# Working along a binder's surface, edit by edit

The target is a GNAT family acetyltransferase from Oscillospiraceae bacterium, possibly one domain of it.

Target sequence: MIKLPRFDYMCQKNAFSGSIGDFRYKFFPNEEFNAFIAAVYKDNCYEVEKEAGRIIEEKFSYDEAGIIEAEKWIMEQYDV

Starting binder sequence: SLSLKEQVYILYIAAKILLSEAKSLEQVKLYFGKQEPVYKKIMKGKASEKEMIKMKDFSLEVLDIIKNSQ

In silico complex, binder last:
Amino acid sequence: MIKLPRFDYMCQKNAFSGSIGDFRYKFFPNEEFNAFIAAVYKDNCYEVEKEAGRIIEEKFSYDEAGIIEAEKWIMEQYDV
Amino acid sequence: SLSLKEQVYILYIAAKILLSEAKSLEQVKLYFGKQEPVYKKIMKGKASEKEMIKMKDFSLEVLDIIKNSQ
Repeated sequence: MIKLPRFDYMCQKNAFSGSIGDFRYKFFPNEEFNAFIAAVYKDNCYEVEKEAGRIIEEKFSYDEAGIIEAEKWIMEQYDV
Repeated sequence: SLSLKEQVYILYIAAKILLSEAKSLEQVKLYFGKQEPVYKKIMKGKASEKEMIKMKDFSLEVLDIIKNSQ
């Protein structure tokens, strides 16, 4: 189970990324700072994979509950 | 404590040096090179806070990729 930073850190407009082997994930606020976005991809950085159209993204609530749901969702993508 | 610009400087330069030493990661290297004009804009004091945060986050991601590739 991966662990994302808590809302205290995330509300400061920070992004967070990590890996499990080749599997990569990134978690960051949207432009409006009213939702979080989680992205999953492989091998390369987020921007490379986004330009190539190889990312899968999902939107989450801008609160602690959204962070916890994003953790579950990222692990579900890893297990697929 | 370090200013956001100082954080970008340290992290971007660390990522640049370590990435140049990597034996692989060619797509990351190519994309990293394309960020040089944005990095220079930040160092000249012409970038927004949002641009600096994005460069910081990008540099951290590159460092994580390098660490994970070892």

No one has measured binding here: the structures and the effects of every edit are computed by a structure prediction model.

1. What happens when two residues on the binder's helix 3 change together, E61→Q and N68→D? The pair is predicted to bind much more weakly than the starting design, which stays the best design so far. In that design, E61 forms a salt bridge with the target's R24, hydrogen-bonds to Y41 and to the backbone of Y46, and touches C45, while N68 rests against S19. With the edits, the model finds no placement it trusts, so no new contacts can be read. Glutamine is close to glutamate in size but has no charge, so a lost pairing with R24 probably contributes. The share due to N68→D is unknown.

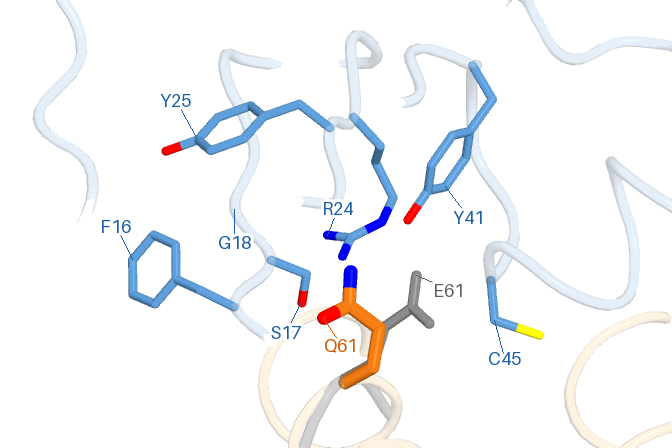
Close-up of E61→Q laid onto the earlier design's pose, with the old side chain gray, the new one orange and target residues including R24, Y41 and C45 blue. These views use one predicted model apiece and draw its polar contacts as dashes; the description keeps to bonds found in a majority of the models.

2. Next come neighbors on helix 3: what do D64→L and I65→E do together? They bring a large predicted loss, and the start remains the best design so far. D64 begins in a salt bridge with the target's R24, and I65 lies against R24 and C45. The edited binder has no reliable modelled position on the target. Leucine cannot pair with R24's positive charge, which may be part of the trouble, but the step does not separate the two edits.

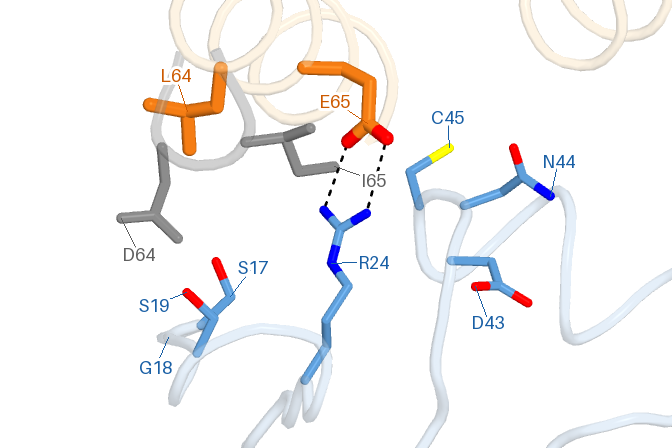
Close-up of D64→L and I65→E, with target residues including S19, R24, N44 and C45.

3. Can helix 2 take Y31→K while helix 3 takes E61→N? This combination is predicted to diminish binding severely, so neither edit is kept. Y31 normally packs against the target's E47 and V48, and E61 holds the R24, Y41 and Y46 contacts described above. None of these can be traced in the variant, because its pose is unresolved. Asparagine is both shorter than glutamate and uncharged, so losing the match to R24 is again a plausible cause. What lysine does at position 31 stays open.

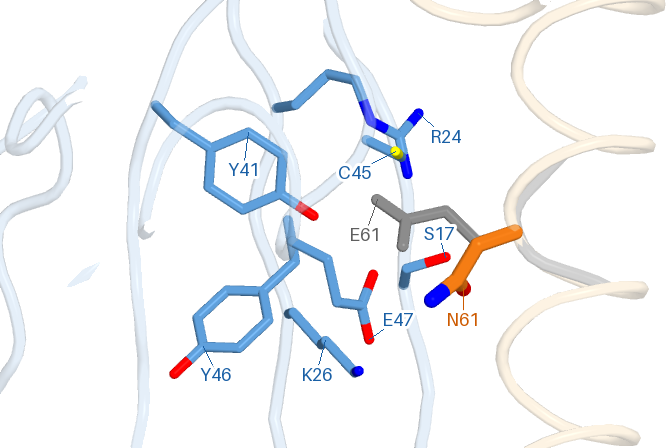
Close-up of E61→N laid onto the earlier design's pose, with target residues including R24, Y41, Y46 and E47.

4. Suppose position 31 stays aromatic, with Y31→W, and position 61 becomes E61→Q: how does that pair fare? It is predicted to bind far more weakly, and the best design so far is still the start. The tyrosine's packing on E47 and V48 and the glutamate's salt bridge with R24 both drop out of view, since the model cannot settle the complex. The missing charge at 61 is a likely contributor, as glutamine cannot form that salt bridge. Tryptophan is larger than tyrosine, but its own effect is not isolated.

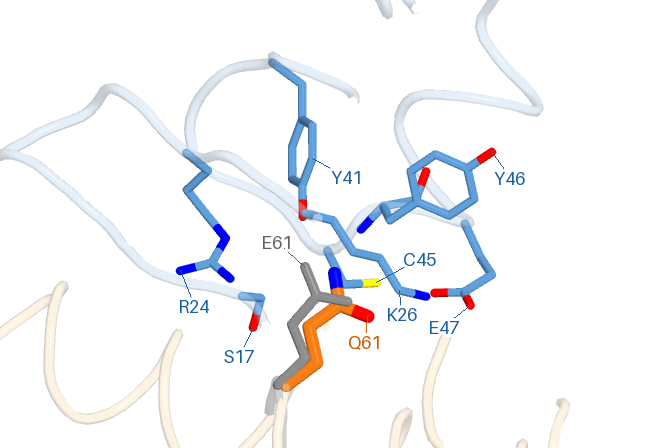
Close-up of E61→Q laid onto the earlier design's pose, with target residues including R24, Y41, Y46 and E47.

5. What if D64→L returns, this time beside I65→Y? Binding is again predicted to fall sharply, and both edits are dropped. The original aspartate pairs with the target's R24, while the original isoleucine touches R24 and C45. No dependable new pose replaces them. D64→L has now appeared in two large predicted losses, which fits a need for negative charge facing R24, though each time a change at 65 came with it.

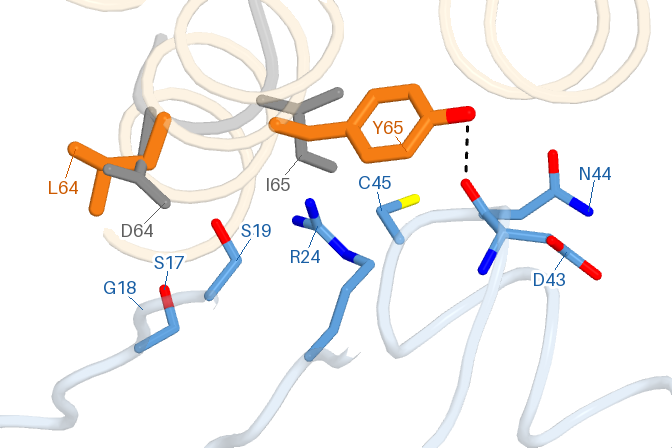
Close-up of D64→L and I65→Y, with target residues including S19, R24, N44 and C45.

6. How does the binder respond to K50→H and I65→F, both on helix 3? The answer is a large predicted loss, leaving the start in place. K50 had a salt bridge with the target's E31, and I65 had its packing on R24 and C45; the model gives no trustworthy arrangement for their replacements. Phenylalanine is as greasy as isoleucine but bulkier, so size may be a problem at 65. Histidine's part cannot be told apart from it.

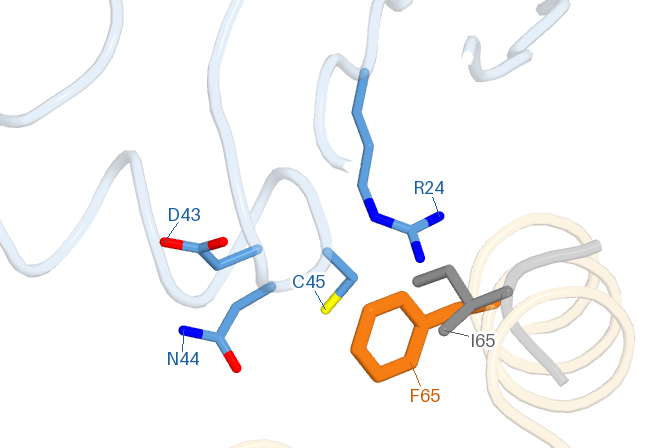
Close-up of I65→F, with the target's R24, D43, N44 and C45.

7. What follows from E61→P together with I65→Q? Much weaker binding is predicted, and the best design so far is unchanged. Contacts from E61 to R24, Y41, C45 and Y46, and from I65 to R24 and C45, give way to a complex the model cannot place. Proline tends to disrupt a helix, and it also lacks glutamate's charge, so it is a reasonable suspect. Glutamine at 65, polar where isoleucine was greasy, may add to the loss.

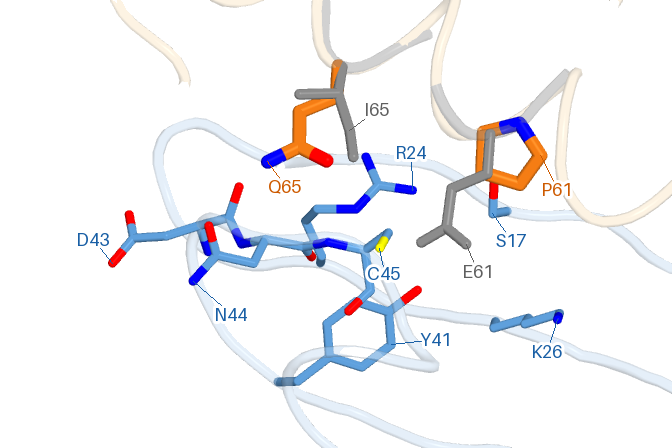
Close-up of E61→P and I65→Q laid onto the earlier design's pose, with target residues including R24, Y41, N44 and C45.

8. Are Q35→S on helix 2 and K56→R on helix 3 gentler edits? Together they are predicted to diminish binding greatly, so the start stands. Q35 has no lasting contact with the target, and K56 hydrogen-bonds to the target's N14. Arginine keeps lysine's positive charge, yet the modelled complex loses its definition. The contacts do not explain so large an effect, nor do they show which edit matters more.

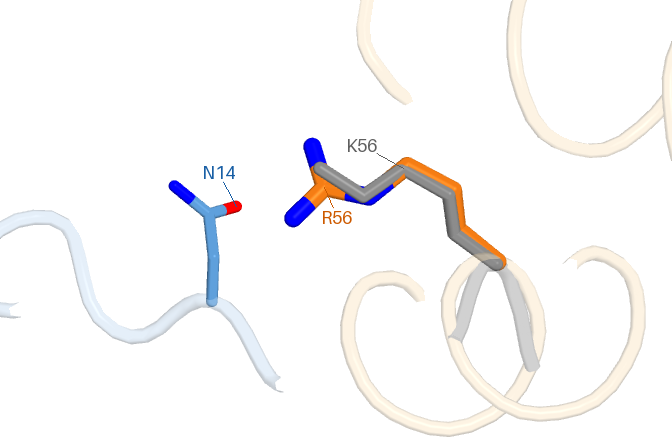
Close-up of K56→R laid onto the earlier design's pose, with the target's N14.

9. What does reversing a charge with D57→R do, alongside the longer acid of D64→E? The pair is predicted to bind far more weakly and is not carried forward. This time the pose can be read. R57 still touches the target's A15, but its hydrogen bond moves from the backbone of A15 to that of K13. E64 touches S17 and G18 and hydrogen-bonds to S19, without D64's salt bridge to R24. K56 loses N14, and E61 loses R24. Arginine's positive charge near K13 may be unfavorable, though the edits are not tested apart.

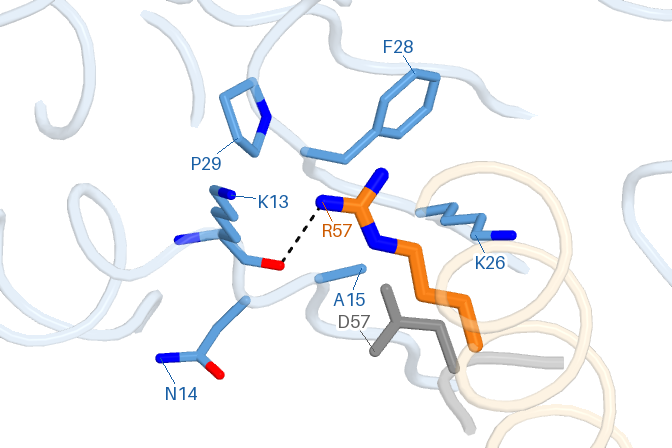
Close-up of D57→R, with target residues including K13, N14, A15 and K26.

10. Would I53→N and F58→H suit helix 3? The result is a predicted loss, plain rather than drastic, and the start is kept. I53 packs on the target's K13, whereas N53 hardly reaches it. Position 58 makes only slight contact with C45 before and after. Elsewhere, D57 loses its hydrogen bond to the backbone of A15, and N68 trades packing on S19 for a hydrogen bond. Asparagine's smaller greasy surface probably explains the weaker touch at 53, but the pair's result cannot be pinned on it alone.

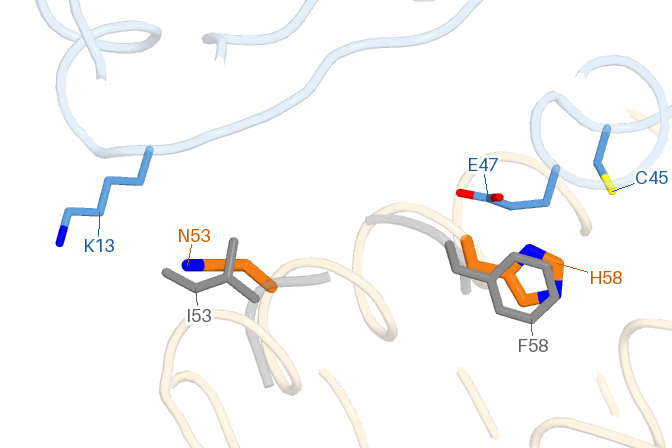
Close-up of I53→N and F58→H, with the target's K13, C45 and E47.

11. What if V28→A trims helix 2 while I65→D puts an acid on helix 3? Binding is predicted to weaken, and the best design so far does not change. A28 loses V28's packing on the target's N44. D65 forms a salt bridge with R24 but gives up isoleucine's packing on C45. The whole pose also shifts: Y31 moves from E47 toward N44 and C45, and K50 loses its salt bridge with E31. Alanine's smaller side chain probably offers too little contact at 28, but the shift blurs each edit's effect.

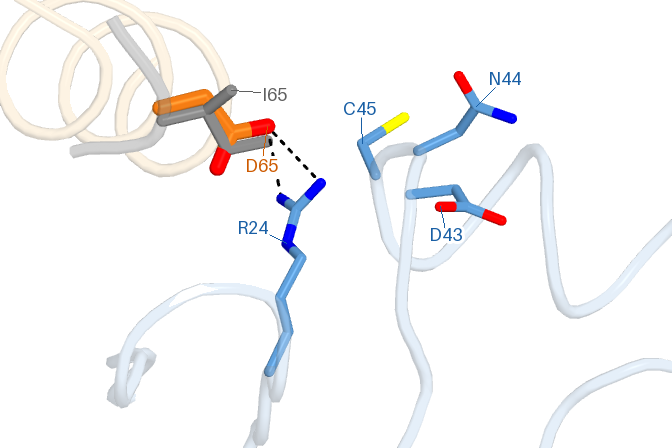
Close-up of I65→D, with the target's R24, D43, N44 and C45.

12. How does helix 3 fare with K50→V and F58→L? This pair is predicted to bind more tightly than the start, so both edits are carried forward. V50 makes no steady contact, giving up K50's salt bridge with the target's E31. L58 packs on C45, which F58 only grazed, and I65 now also touches N44. K56 loses its hydrogen bond to N14. Leucine's more compact greasy side chain may suit the spot by C45, though the credit belongs to the pair.

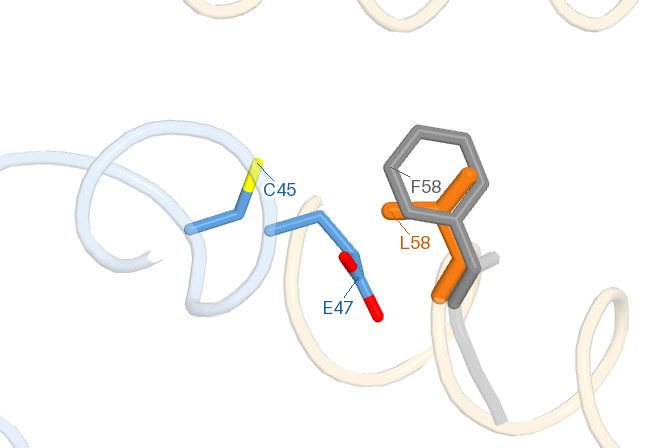
Close-up of F58→L, with the target's C45 and E47.

13. With V50 and L58 in place, what do V28→S and K56→L do? They are predicted to bind more weakly, so the best design so far stays as it was. S28 no longer packs on the target's N44, and L56 lacks even K56's light touch on Y9 and N14. Y31 turns from E47 to N44, while Q27 loses V48 and N68 loses S19. Serine is smaller and more polar than valine, which likely costs contact at 28. The effect of leucine at 56 is not separated.

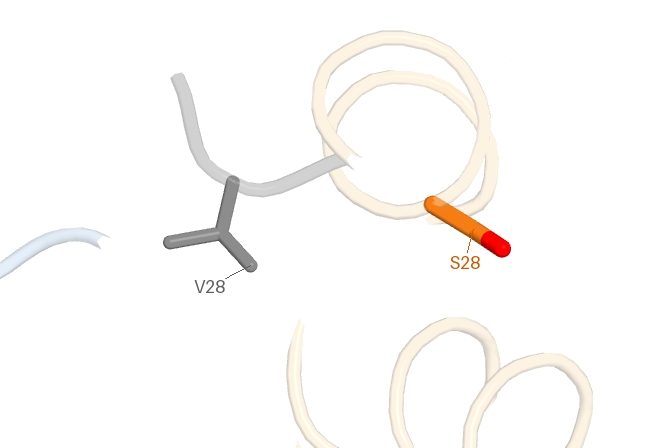
Close-up of V28→S with the old binder laid onto the new pose, where no target residue is close enough to be drawn.

14. What comes of V50→K, which restores the starting residue, combined with D57→Y? The answer is a predicted gain, and both edits join the best design so far. K50 regains the salt bridge with the target's E31. D57 had touched A15 and hydrogen-bonded to its backbone; Y57 packs on N14 and A15 and hydrogen-bonds to Y9 and N14. There are costs, as L58 loses C45 and E61 loses R24. Tyrosine is large and can both pack and hydrogen-bond, which may help here, but K50 changed too.

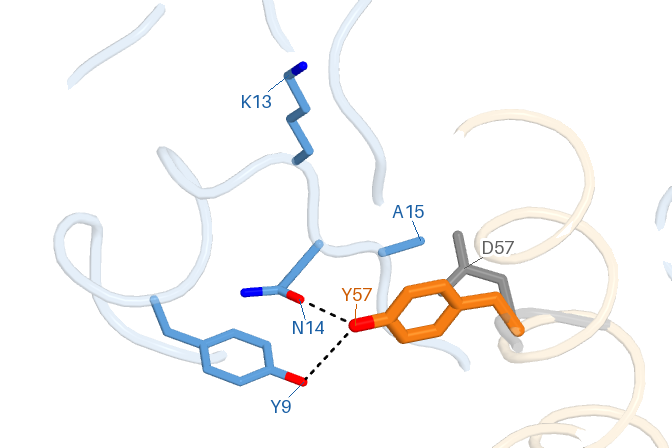
Close-up of D57→Y, with the target's Y9, K13, N14 and A15.

15. Can L25→P in a loop and E61→D on helix 3 work together? They are predicted to boost binding, so both are kept. P25 lightly touches the target's D43 and N44, where L25 touched only D43. D61 keeps E61's hydrogen bonds to Y41 and the backbone of Y46, adds one to S17, and forms a salt bridge with R24, although it sits near the like-charged E47. K56 also gains hydrogen bonds to N14 and the backbone of K13. Aspartate is shorter but still acidic, which probably suits R24; proline's share is unknown.

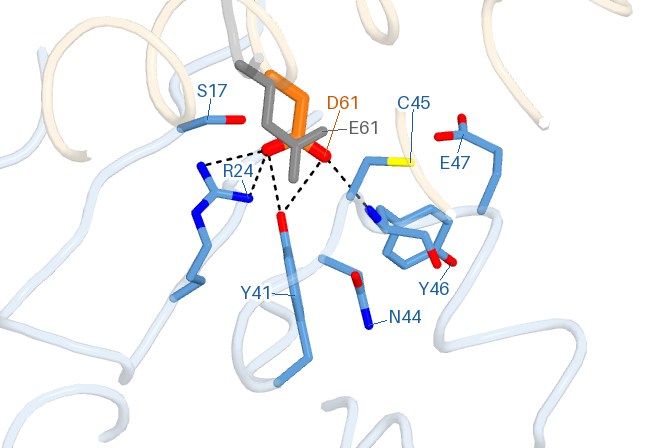
Close-up of E61→D, with target residues including S17, R24, Y41, Y46 and E47.

16. What do K56→N and I65→H do to this updated binder? Binding is predicted to drop steeply, and neither edit is carried forward. K56 had hydrogen bonds to N14 and the backbone of K13, and I65 packed on R24, N44 and C45. The model offers no firm pose in which to find their replacements. Histidine is more polar than isoleucine and may suit position 65 poorly, but the shorter, uncharged asparagine could also be at fault.

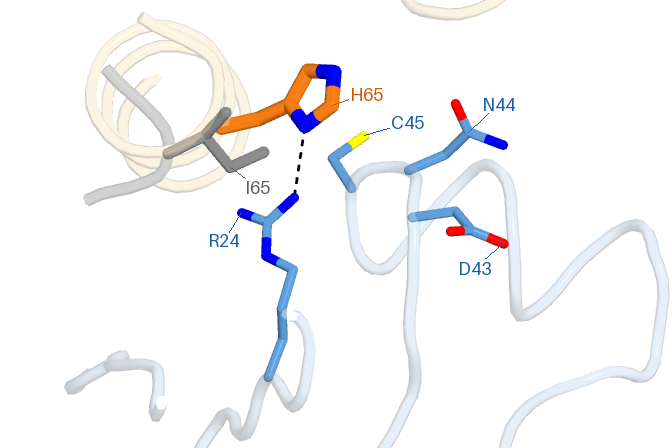
Close-up of I65→H, with the target's R24, D43, N44 and C45.

17. Finally for helix 3, what do K56→R and Y57→D change? Predicted binding is essentially unchanged, so the best design so far keeps K56 and Y57. R56 makes the same hydrogen bonds to N14 and the backbone of K13, as its similar length and charge would allow. D57 keeps only the contact with A15, losing tyrosine's broad packing across K13, N14, K26, F28 and P29. I53 gains contact with K13, while D61 loses its hydrogen bond to S17. The contacts do not fully explain why so much lost packing costs so little.

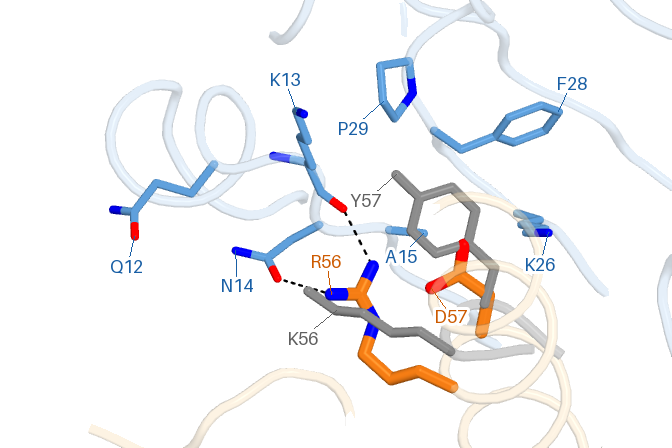
Close-up of K56→R and Y57→D, with target residues including K13, N14, A15, K26 and F28.

The overall best is therefore the design from step 15, with L25→P, D57→Y, F58→L and E61→D relative to the start. It is predicted to bind far more tightly than the starting design.

Final binder sequence: SLSLKEQVYILYIAAKILLSEAKSPEQVKLYFGKQEPVYKKIMKGKASEKEMIKMKYLSLDVLDIIKNSQ

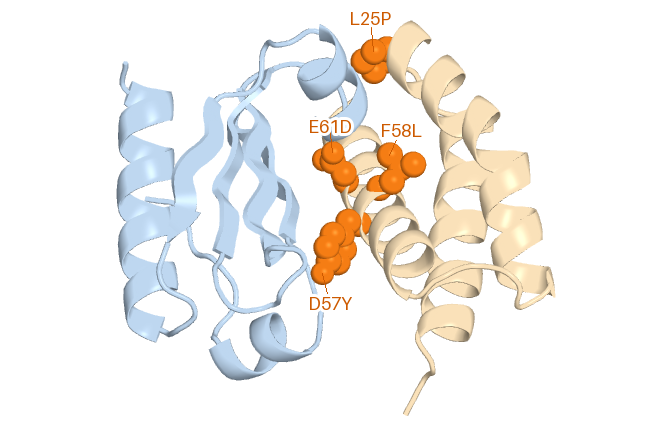
The whole final complex, with the target pale blue, the binder pale orange and the side chains that differ from the start as orange spheres.

What does this target want from a binder? The predictions favor acids on helix 3 facing the target's R24. Position 61 does best as aspartate; glutamine, asparagine and proline there all accompany large losses. Position 64 is aspartate in every favored design, and leucine or glutamate there comes only with losses. Position 65 favors isoleucine against R24, N44 and C45. Acidic, polar and larger aromatic replacements all do worse, though always with a second edit.

Nearby, a compact greasy residue such as leucine at 58 suits C45, and isoleucine at 53 looks better than asparagine. On helix 2, valine at 28 is favored over alanine or serine, and tyrosine at 31 remains the safe choice, since its replacements were tried only alongside changes at 61.

Around K13 and N14, a long, positive residue at 56 fits the final design, where lysine and arginine look equivalent, although arginine fared badly in an earlier combination. Position 57 accepts tyrosine or aspartate, while arginine is best avoided. Lysine at 50 can pair with E31, but valine was also tolerated, so that salt bridge looks helpful rather than essential.